Editing a nanobody against the putative tautomerase YusQ

The target is the putative tautomerase YusQ: MPLVRIDLARGKTEHYRQTVGDVVYEAMIATLNVPADDRFQIIAEHSPNDFIVDQNYLGIKRTDDVIVIQVTLNAGRSVDLKRAFYKAVADGLHQRLDLRREDVFINLVETAKENWSFGNGEAQYA

The starting binder is a nanobody: QVQLQESGGGLVQPGGSLRLSCAASGRTPRSYGMGWFRQAPGKGREFVASIYSLIPITDYTDSVKGRFTISRDNAKNTMYLQMNNLKPEDTATYYCARGPVSKNIGEPENVDHWGQGTQVTVSS

Here is the predicted structure of the unmutated complex.
Amino acid sequence: MPLVRIDLARGKTEHYRQTVGDVVYEAMIATLNVPADDRFQIIAEHSPNDFIVDQNYLGIKRTDDVIVIQVTLNAGRSVDLKRAFYKAVADGLHQRLDLRREDVFINLVETAKENWSFGNGEAQYA
Amino acid sequence: QVQLQESGGGLVQPGGSLRLSCAASGRTPRSYGMGWFRQAPGKGREFVASIYSLIPITDYTDSVKGRFTISRDNAKNTMYLQMNNLKPEDTATYYCARGPVSKNIGEPENVDHWGQGTQVTVSS
């Protein structure tokens, strides 16, 4: 079960933010072999002073429309599946929201099954 | 209620082309899978192609790869199947299908809504 954090600047509509979440969800199912039973997403808007993203790192030109997406998931996916995920998200957001692909920042955080507690103070995956 | 209505079927010669349309009416989820199945006489429904609602990922059964193209127009709530270089073995009733993105739409049992079907006949 992946946990998704989506961070973006304040000023977008609810529909815009929901669309970002929906694109990430579809991409995880289509590319990362994620079981599609449940969905955990935290979507947060930030004022400009609380959302600092380098606009030129690695020569990639970003704007204030940058979206930062972090997905925590169990380890074991190949690099090819991860590449497909990055592409699906960037292309999906571009097609649905006219977001520049340069403004899609993705970080995958792999963890072990025992690093989850879904409630009750228990490790349900261990 | 949700209704899926296919159109664009017909009689065509081998090597010909047809474009199927699937118009959806009623409630539309924010995220879903759509696709085409086909059924020849005496056989079960066979997966043909699928498309996700929000990301540009498609899938095709091997026998139609390179000849068929699935696409969608979200503004018109319509899905299309462009069928080129048609062969006699493509003769079937073609069904539009929609289901939750959380299940593999390529399996008939995961389809929530079926269209009524449109006949495609490929013969000389």

The site is mostly helical. On the target, acidic Asp22 and Glu26 lie among nonpolar Val23, Ala27, Ile29 and Ala30, beside a second stretch carrying Ala88, Asp91, Gln95 and Arg96. All three binding loops of the nanobody (CDR1, CDR2 and CDR3) reach Glu26. Numbering runs sequentially along each chain, without an antibody scheme.

Nothing here is measured in a lab: the structures and the effects of edits are all computer predictions. Each mutant is made from, and compared with, the baseline, meaning the best design so far. Edits always refer to binder residues.

What does Y52I+I57V+V101L do? In CDR2, Tyr52 rests on target Glu26 and Ala30, while Ile57 grazes the surface. In CDR3, Val101 meets target Glu26 and Ile29.

Result: Computed binding goes down sharply, and no reliable pose emerges. All three replacements are nonpolar, so shape may be the problem, perhaps the loss of the flat ring at 52.

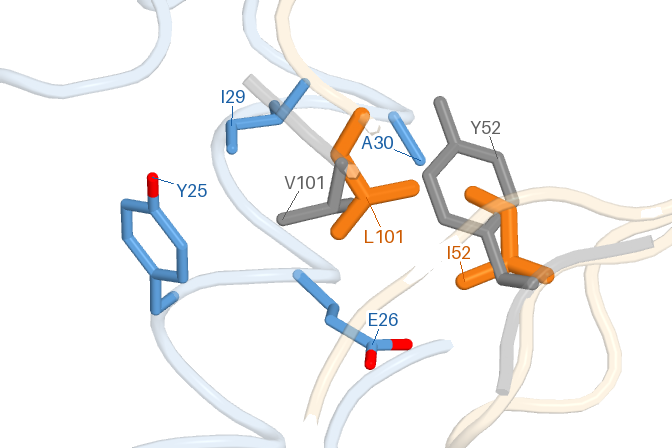
V101L and Y52I, with old side chains in gray, new ones in orange, and target Tyr25, Glu26, Ile29 and Ala30 in blue. The close-ups each come from a single predicted structure, whose polar contacts are dashed; the description keeps to bonds found in a majority of the models.

How does Y32S+L54F+I57L fare? CDR2's Leu54 lies against target Asp22, Val23, Glu26 and Arg96, whereas binder Tyr32 and Ile57 make only glancing contact.

Result: It comes out far behind in the prediction, with no dependable placement. Leu54 is the most engaged of the three, and a rigid phenylalanine may not fit its space.

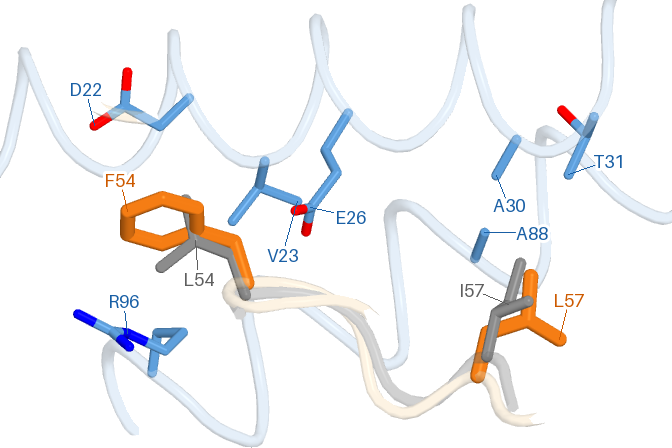
L54F and I57L beside target Asp22, Val23, Glu26, Ala30 and Arg96.

What about S31R+S53T+V101L? Ser31 in CDR1 and Ser53 in CDR2 both hydrogen-bond to target Glu26, which binder Val101 also touches.

Result: This is a much poorer predicted binder, and its position is uncertain. Small hydroxyl side chains can approach a carboxylate closely, and a long arginine may disrupt that arrangement despite its favorable charge.

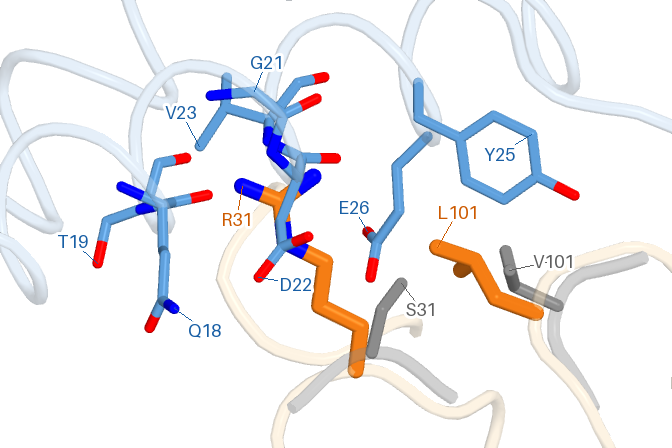
S31R and V101L overlaid on the baseline pose, near target Asp22, Tyr25 and Glu26.

What happens with R30Y+P56Y+V101P? CDR1's Arg30 forms a salt bridge with target Asp22, CDR2's Pro56 sits against target Asp91 and Gln95, and Val101 meets target Glu26 and Ile29.

Result: The edits are predicted to impair binding severely, leaving no trustworthy pose. Tyrosine cannot keep the salt bridge, and removing one proline while adding another could reshape two loops.

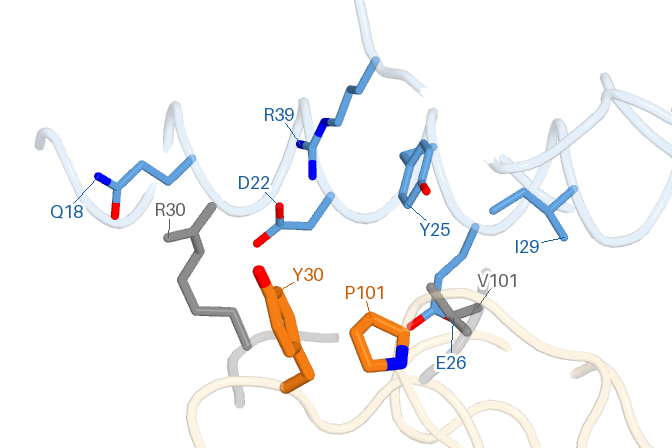
V101P and R30Y on the baseline pose, with target Asp22, Glu26, Ile29 and Arg39.

Where does S31R+S53F+L54E land? Binder Ser31 and Ser53 hydrogen-bond to target Glu26, and Leu54 lies against both it and target Asp22.

Result: Far behind in the prediction, without a settled complex. Plausibly, losing both hydroxyls is compounded by placing a negative charge beside two acidic residues.

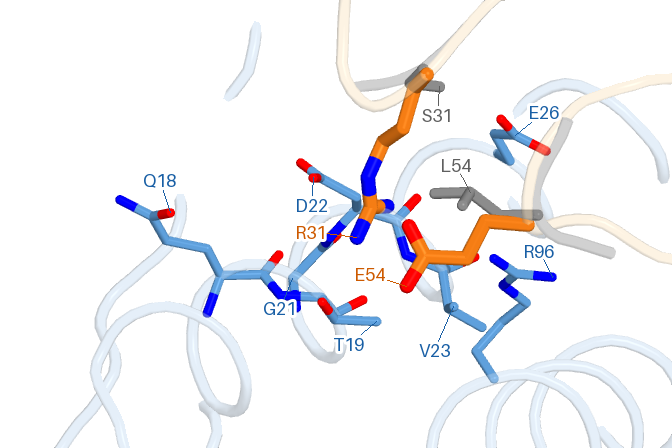
L54E and S31R on the baseline pose, near target Asp22, Val23, Glu26 and Arg96.

How does I55V+V101L+S102T compare? CDR2's Ile55 contacts target Glu26, Ala27 and Ala88. In CDR3, Val101 touches target Glu26 and Ile29, and Ser102 touches target Ala36.

Result: The modelled interface deteriorates. Val55 and Leu101 keep their predecessors' partners, including the backbone hydrogen bond between position 55 and target Glu26, but Thr102 has no stable contact. That loss, or a less exact nonpolar fit, could account for the drop.

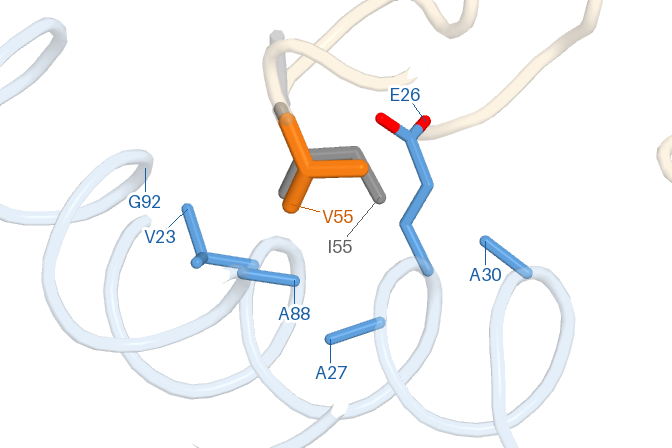
I55V among target Val23, Glu26, Ala27 and Ala88.

What follows from R30H+L54F+I55L? Binder Arg30 pairs with target Asp22, while Leu54 and Ile55 cover target Val23 and Ala27 respectively and make backbone hydrogen bonds with Glu26.

Result: Computed binding falls steeply, and no pose is convincing. Histidine, shorter and mostly neutral, is probably a weak substitute in a salt bridge, and new shapes at 54 and 55 might displace the backbone.

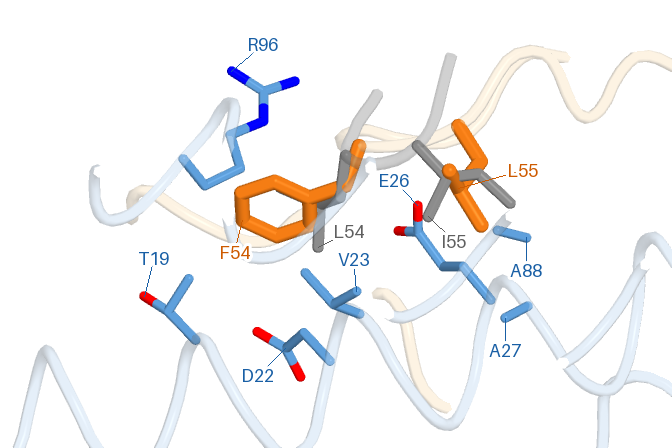
L54F and I55L beside target Val23, Glu26, Ala27, Ala88 and Arg96.

What is the effect of L54S+I55V+S102D? Binder Leu54 and Ile55 span the target's two helical stretches, and Ser102 touches target Ala36.

Result: The mutant is a far poorer predicted binder, with no clear docking position. Shrinking both CDR2 side chains removes nonpolar surface that likely helps seat the loop.

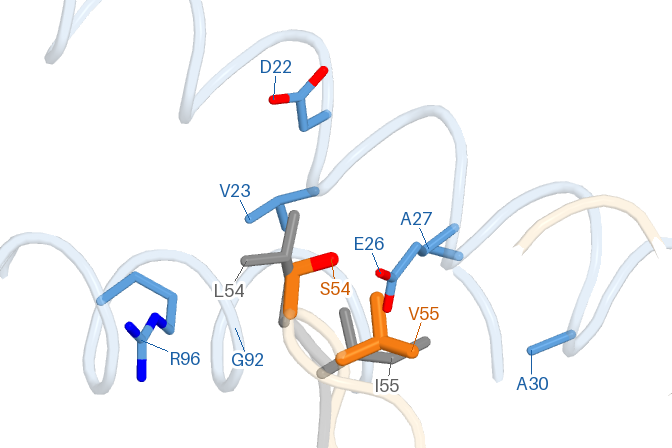
L54S and I55V on the baseline pose, with target Asp22, Val23, Glu26 and Ala27.

How does R30K+Y52F+L54N turn out? Arg30 pairs with target Asp22, Tyr52 leans on target Glu26 and Ala30, and Leu54 reaches target Val23 and its neighbors.

Result: Predicted binding drops a long way, and the pose is unresolved. Lysine keeps the charge and phenylalanine the ring, so polar asparagine at 54 is the likeliest cause, though it is not tested alone.

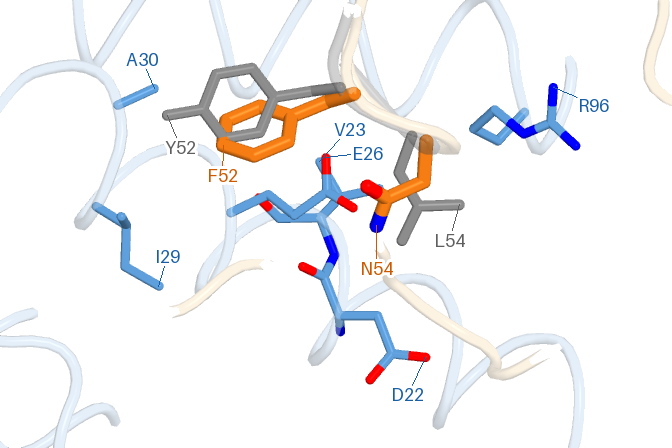
L54N and Y52F on the baseline pose, near target Val23, Glu26, Ala30 and Arg96.

What comes of L54W+I55N+V101H? Binder Leu54, Ile55 and Val101 surround target Glu26 and touch target Val23, Ala27 and Ile29 respectively.

Result: The prediction puts it far behind and cannot place it reliably. Tryptophan may be too bulky, while asparagine and histidine bring polar groups to surfaces that seem to suit hydrocarbon.

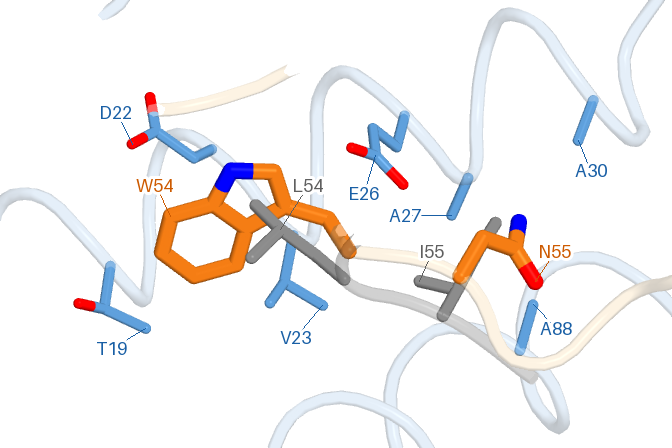
L54W and I55N on the baseline pose, beside target Val23, Glu26, Ala27 and Ala88.

And Y52W+L54M+I55Q? All three original CDR2 residues touch target Glu26, with Ile55 also meeting target Ala27 and Ala88.

Result: These edits are predicted to impair binding greatly, and no firm pose remains. Glutamine's amide would find no partner in alanine side chains, and the larger ring at 52 may crowd the loop.

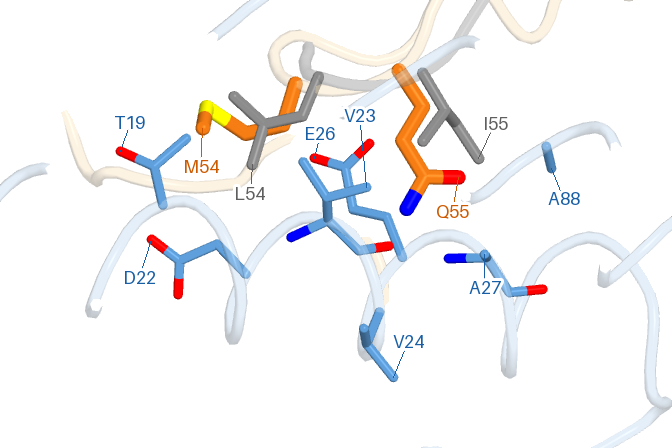
I55Q and L54M on the baseline pose, with target Val23, Glu26, Ala27 and Ala88.

What does I57R+V101A+S102D change? Ile57 skims target Ala30, Thr31 and Ala88, Val101 meets target Glu26 and Ile29, and Ser102 touches target Ala36.

Result: Computed binding goes down heavily, with no credible placement, so the starting design is still the baseline. Alanine offers less packing surface, and aspartate at 102 may be repelled by nearby target Asp37.

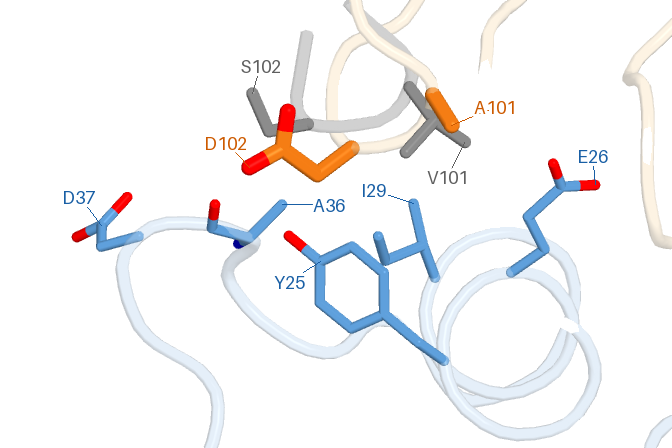
S102D and V101A on the baseline pose, near target Glu26, Ile29, Ala36 and Asp37.

How does S31T+P100K+I105F fare? Binder Ser31 hydrogen-bonds to target Glu26, while CDR3's Pro100 and Ile105 have no lasting contact with the target.

Result: It comes out far ahead in the prediction and becomes the baseline, carrying all three edits forward. Thr31 nestles against target Asp22 and Glu26 in place of the serine's hydrogen bond, and unedited binder Lys103 gains a hydrogen bond to the backbone of target Ala30. Lys100 and Phe105 still make no consistent contact. Threonine's extra methyl may improve the fit, or the CDR3 edits may reposition their loop, but the contributions cannot be separated.

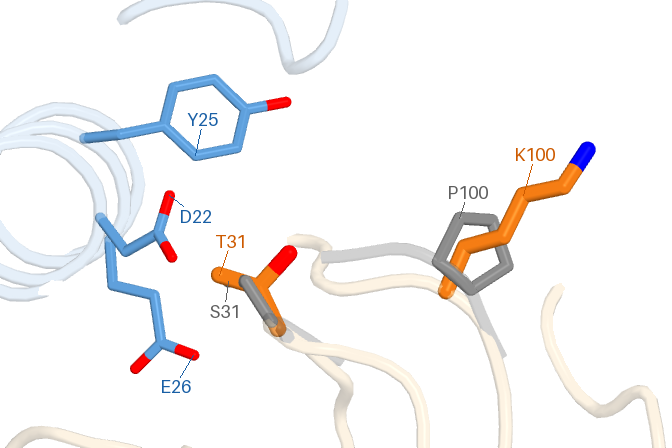
S31T and P100K, shown with target Asp22, Tyr25 and Glu26.

What about T31S+Y52K+K100P? Thr31 lies against target Asp22 and Glu26, Tyr52 against target Glu26 and Ala30, and Lys100 has no regular partner on the target.

Result: This is a much poorer predicted binder, lacking a reliable pose. Undoing two of the newly adopted edits may contribute, as may trading a broad ring for a flexible, charged lysine.

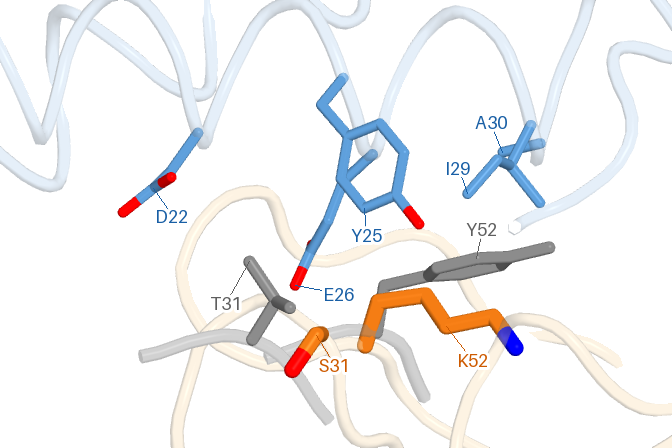
T31S and Y52K on the baseline pose, beside target Asp22, Glu26 and Ala30.

Where does Y52F+P56V+S102Y land? Tyr52 touches target Glu26 and Ala30, Pro56 rests on target Asp91 and Gln95, and Ser102 now just brushes target Ile29.

Result: The modelled interface deteriorates markedly, although a pose persists. Phe52 and Val56 keep the same partners, Tyr102 reaches target Ala36, and binder Ile55 exchanges target Ala88 for Val23. Losing proline's rigidity might shift CDR2, but the contacts do not explain so large a drop.

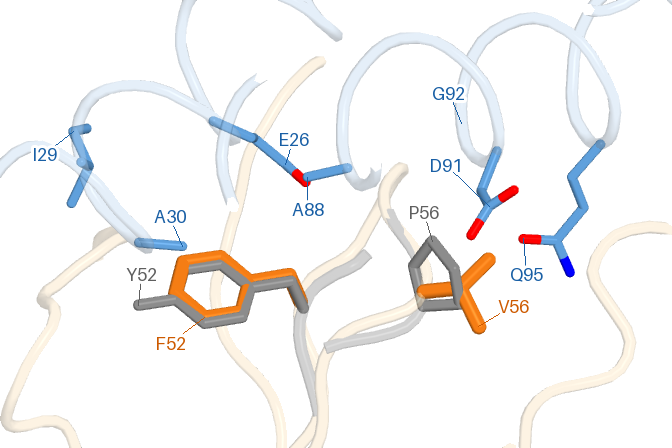
Y52F and P56V with target Glu26, Ala30, Asp91 and Gln95.

What happens with T31G+Y52K+P56E? Binder Thr31 and Tyr52 both touch target Glu26, and Pro56 meets target Asp91 and Gln95.

Result: Computed binding plunges, and the nanobody has no well-defined position. Glycine and lysine probably give up useful packing, while glutamate at 56 would face the like charge of target Asp91.

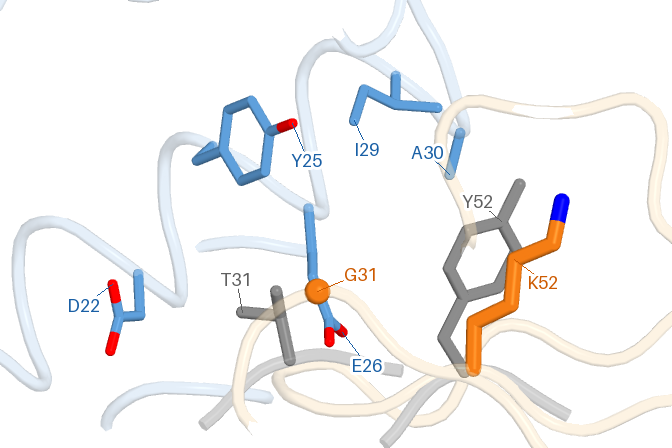
Y52K and T31G on the baseline pose, near target Asp22, Tyr25, Glu26 and Ala30.

How does Y52F+I57V+S102T compare? Tyr52 rests on target Glu26 and Ala30, Ile57 now sits against target Ala88, and Ser102 grazes target Ile29.

Result: The modelled interface improves, and this mutant becomes the baseline. Phe52 keeps the ring's contacts, Val57 settles against target Ala30, and Thr102 still only grazes target Ile29. Binder Lys103 moves its hydrogen bond from the backbone of target Ala30 to Asn33. The tyrosine hydroxyl appears dispensable, and small adjustments around Ala30 may explain the gain, though no single edit can take the credit.

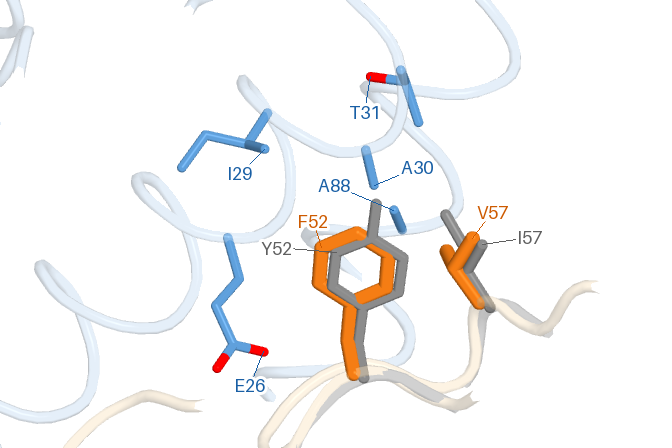
Y52F and I57V beside target Glu26, Ile29, Ala30 and Ala88.

The best design overall carries S31T+Y52F+I57V+P100K+S102T+I105F and is a far better predicted binder than the start, with a confidently modelled interface: QVQLQESGGGLVQPGGSLRLSCAASGRTPRTYGMGWFRQAPGKGREFVASIFSLIPVTDYTDSVKGRFTISRDNAKNTMYLQMNNLKPEDTATYYCARGKVTKNFGEPENVDHWGQGTQVTVSS

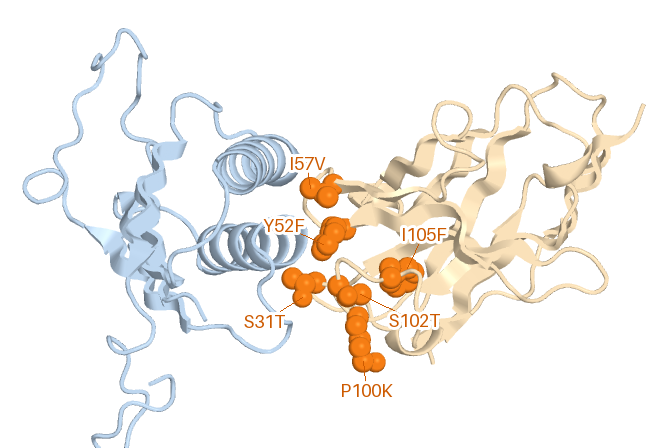
The whole final complex, with the target in pale blue, the binder in pale orange and side chains that differ from the start as orange spheres.

What does YusQ want from a binder? Because every mutant combines edits, the preferences at single positions are inferences. The predictions favor a close fit around target Glu26, carried mainly by CDR2: a small hydrogen-bonding serine at 53, and aliphatic Leu54 and Ile55, which make backbone hydrogen bonds with Glu26 while covering target Val23, Ala27 and Ala88. Binder Pro56 extends the interface to target Asp91 and Gln95. Every mutant that alters any of these four binder positions comes out behind.

Around that core, the predictions favor arginine at 30 to pair with target Asp22, a compact threonine at 31, a six-membered aromatic ring at 52 and valine at 101 against target Ile29. Modest changes fit at 57 and 102, and Lys103 supplies a hydrogen bond. Lys100 and Phe105 are worth keeping alongside Thr31, since the three arrive together. The predictions argue against polar or aromatic replacements at 54, polar ones at 55, bulky residues at 31 or 53, lysine at 52, and acidic side chains at 54, 56 or 102, close to the target's own negative charges.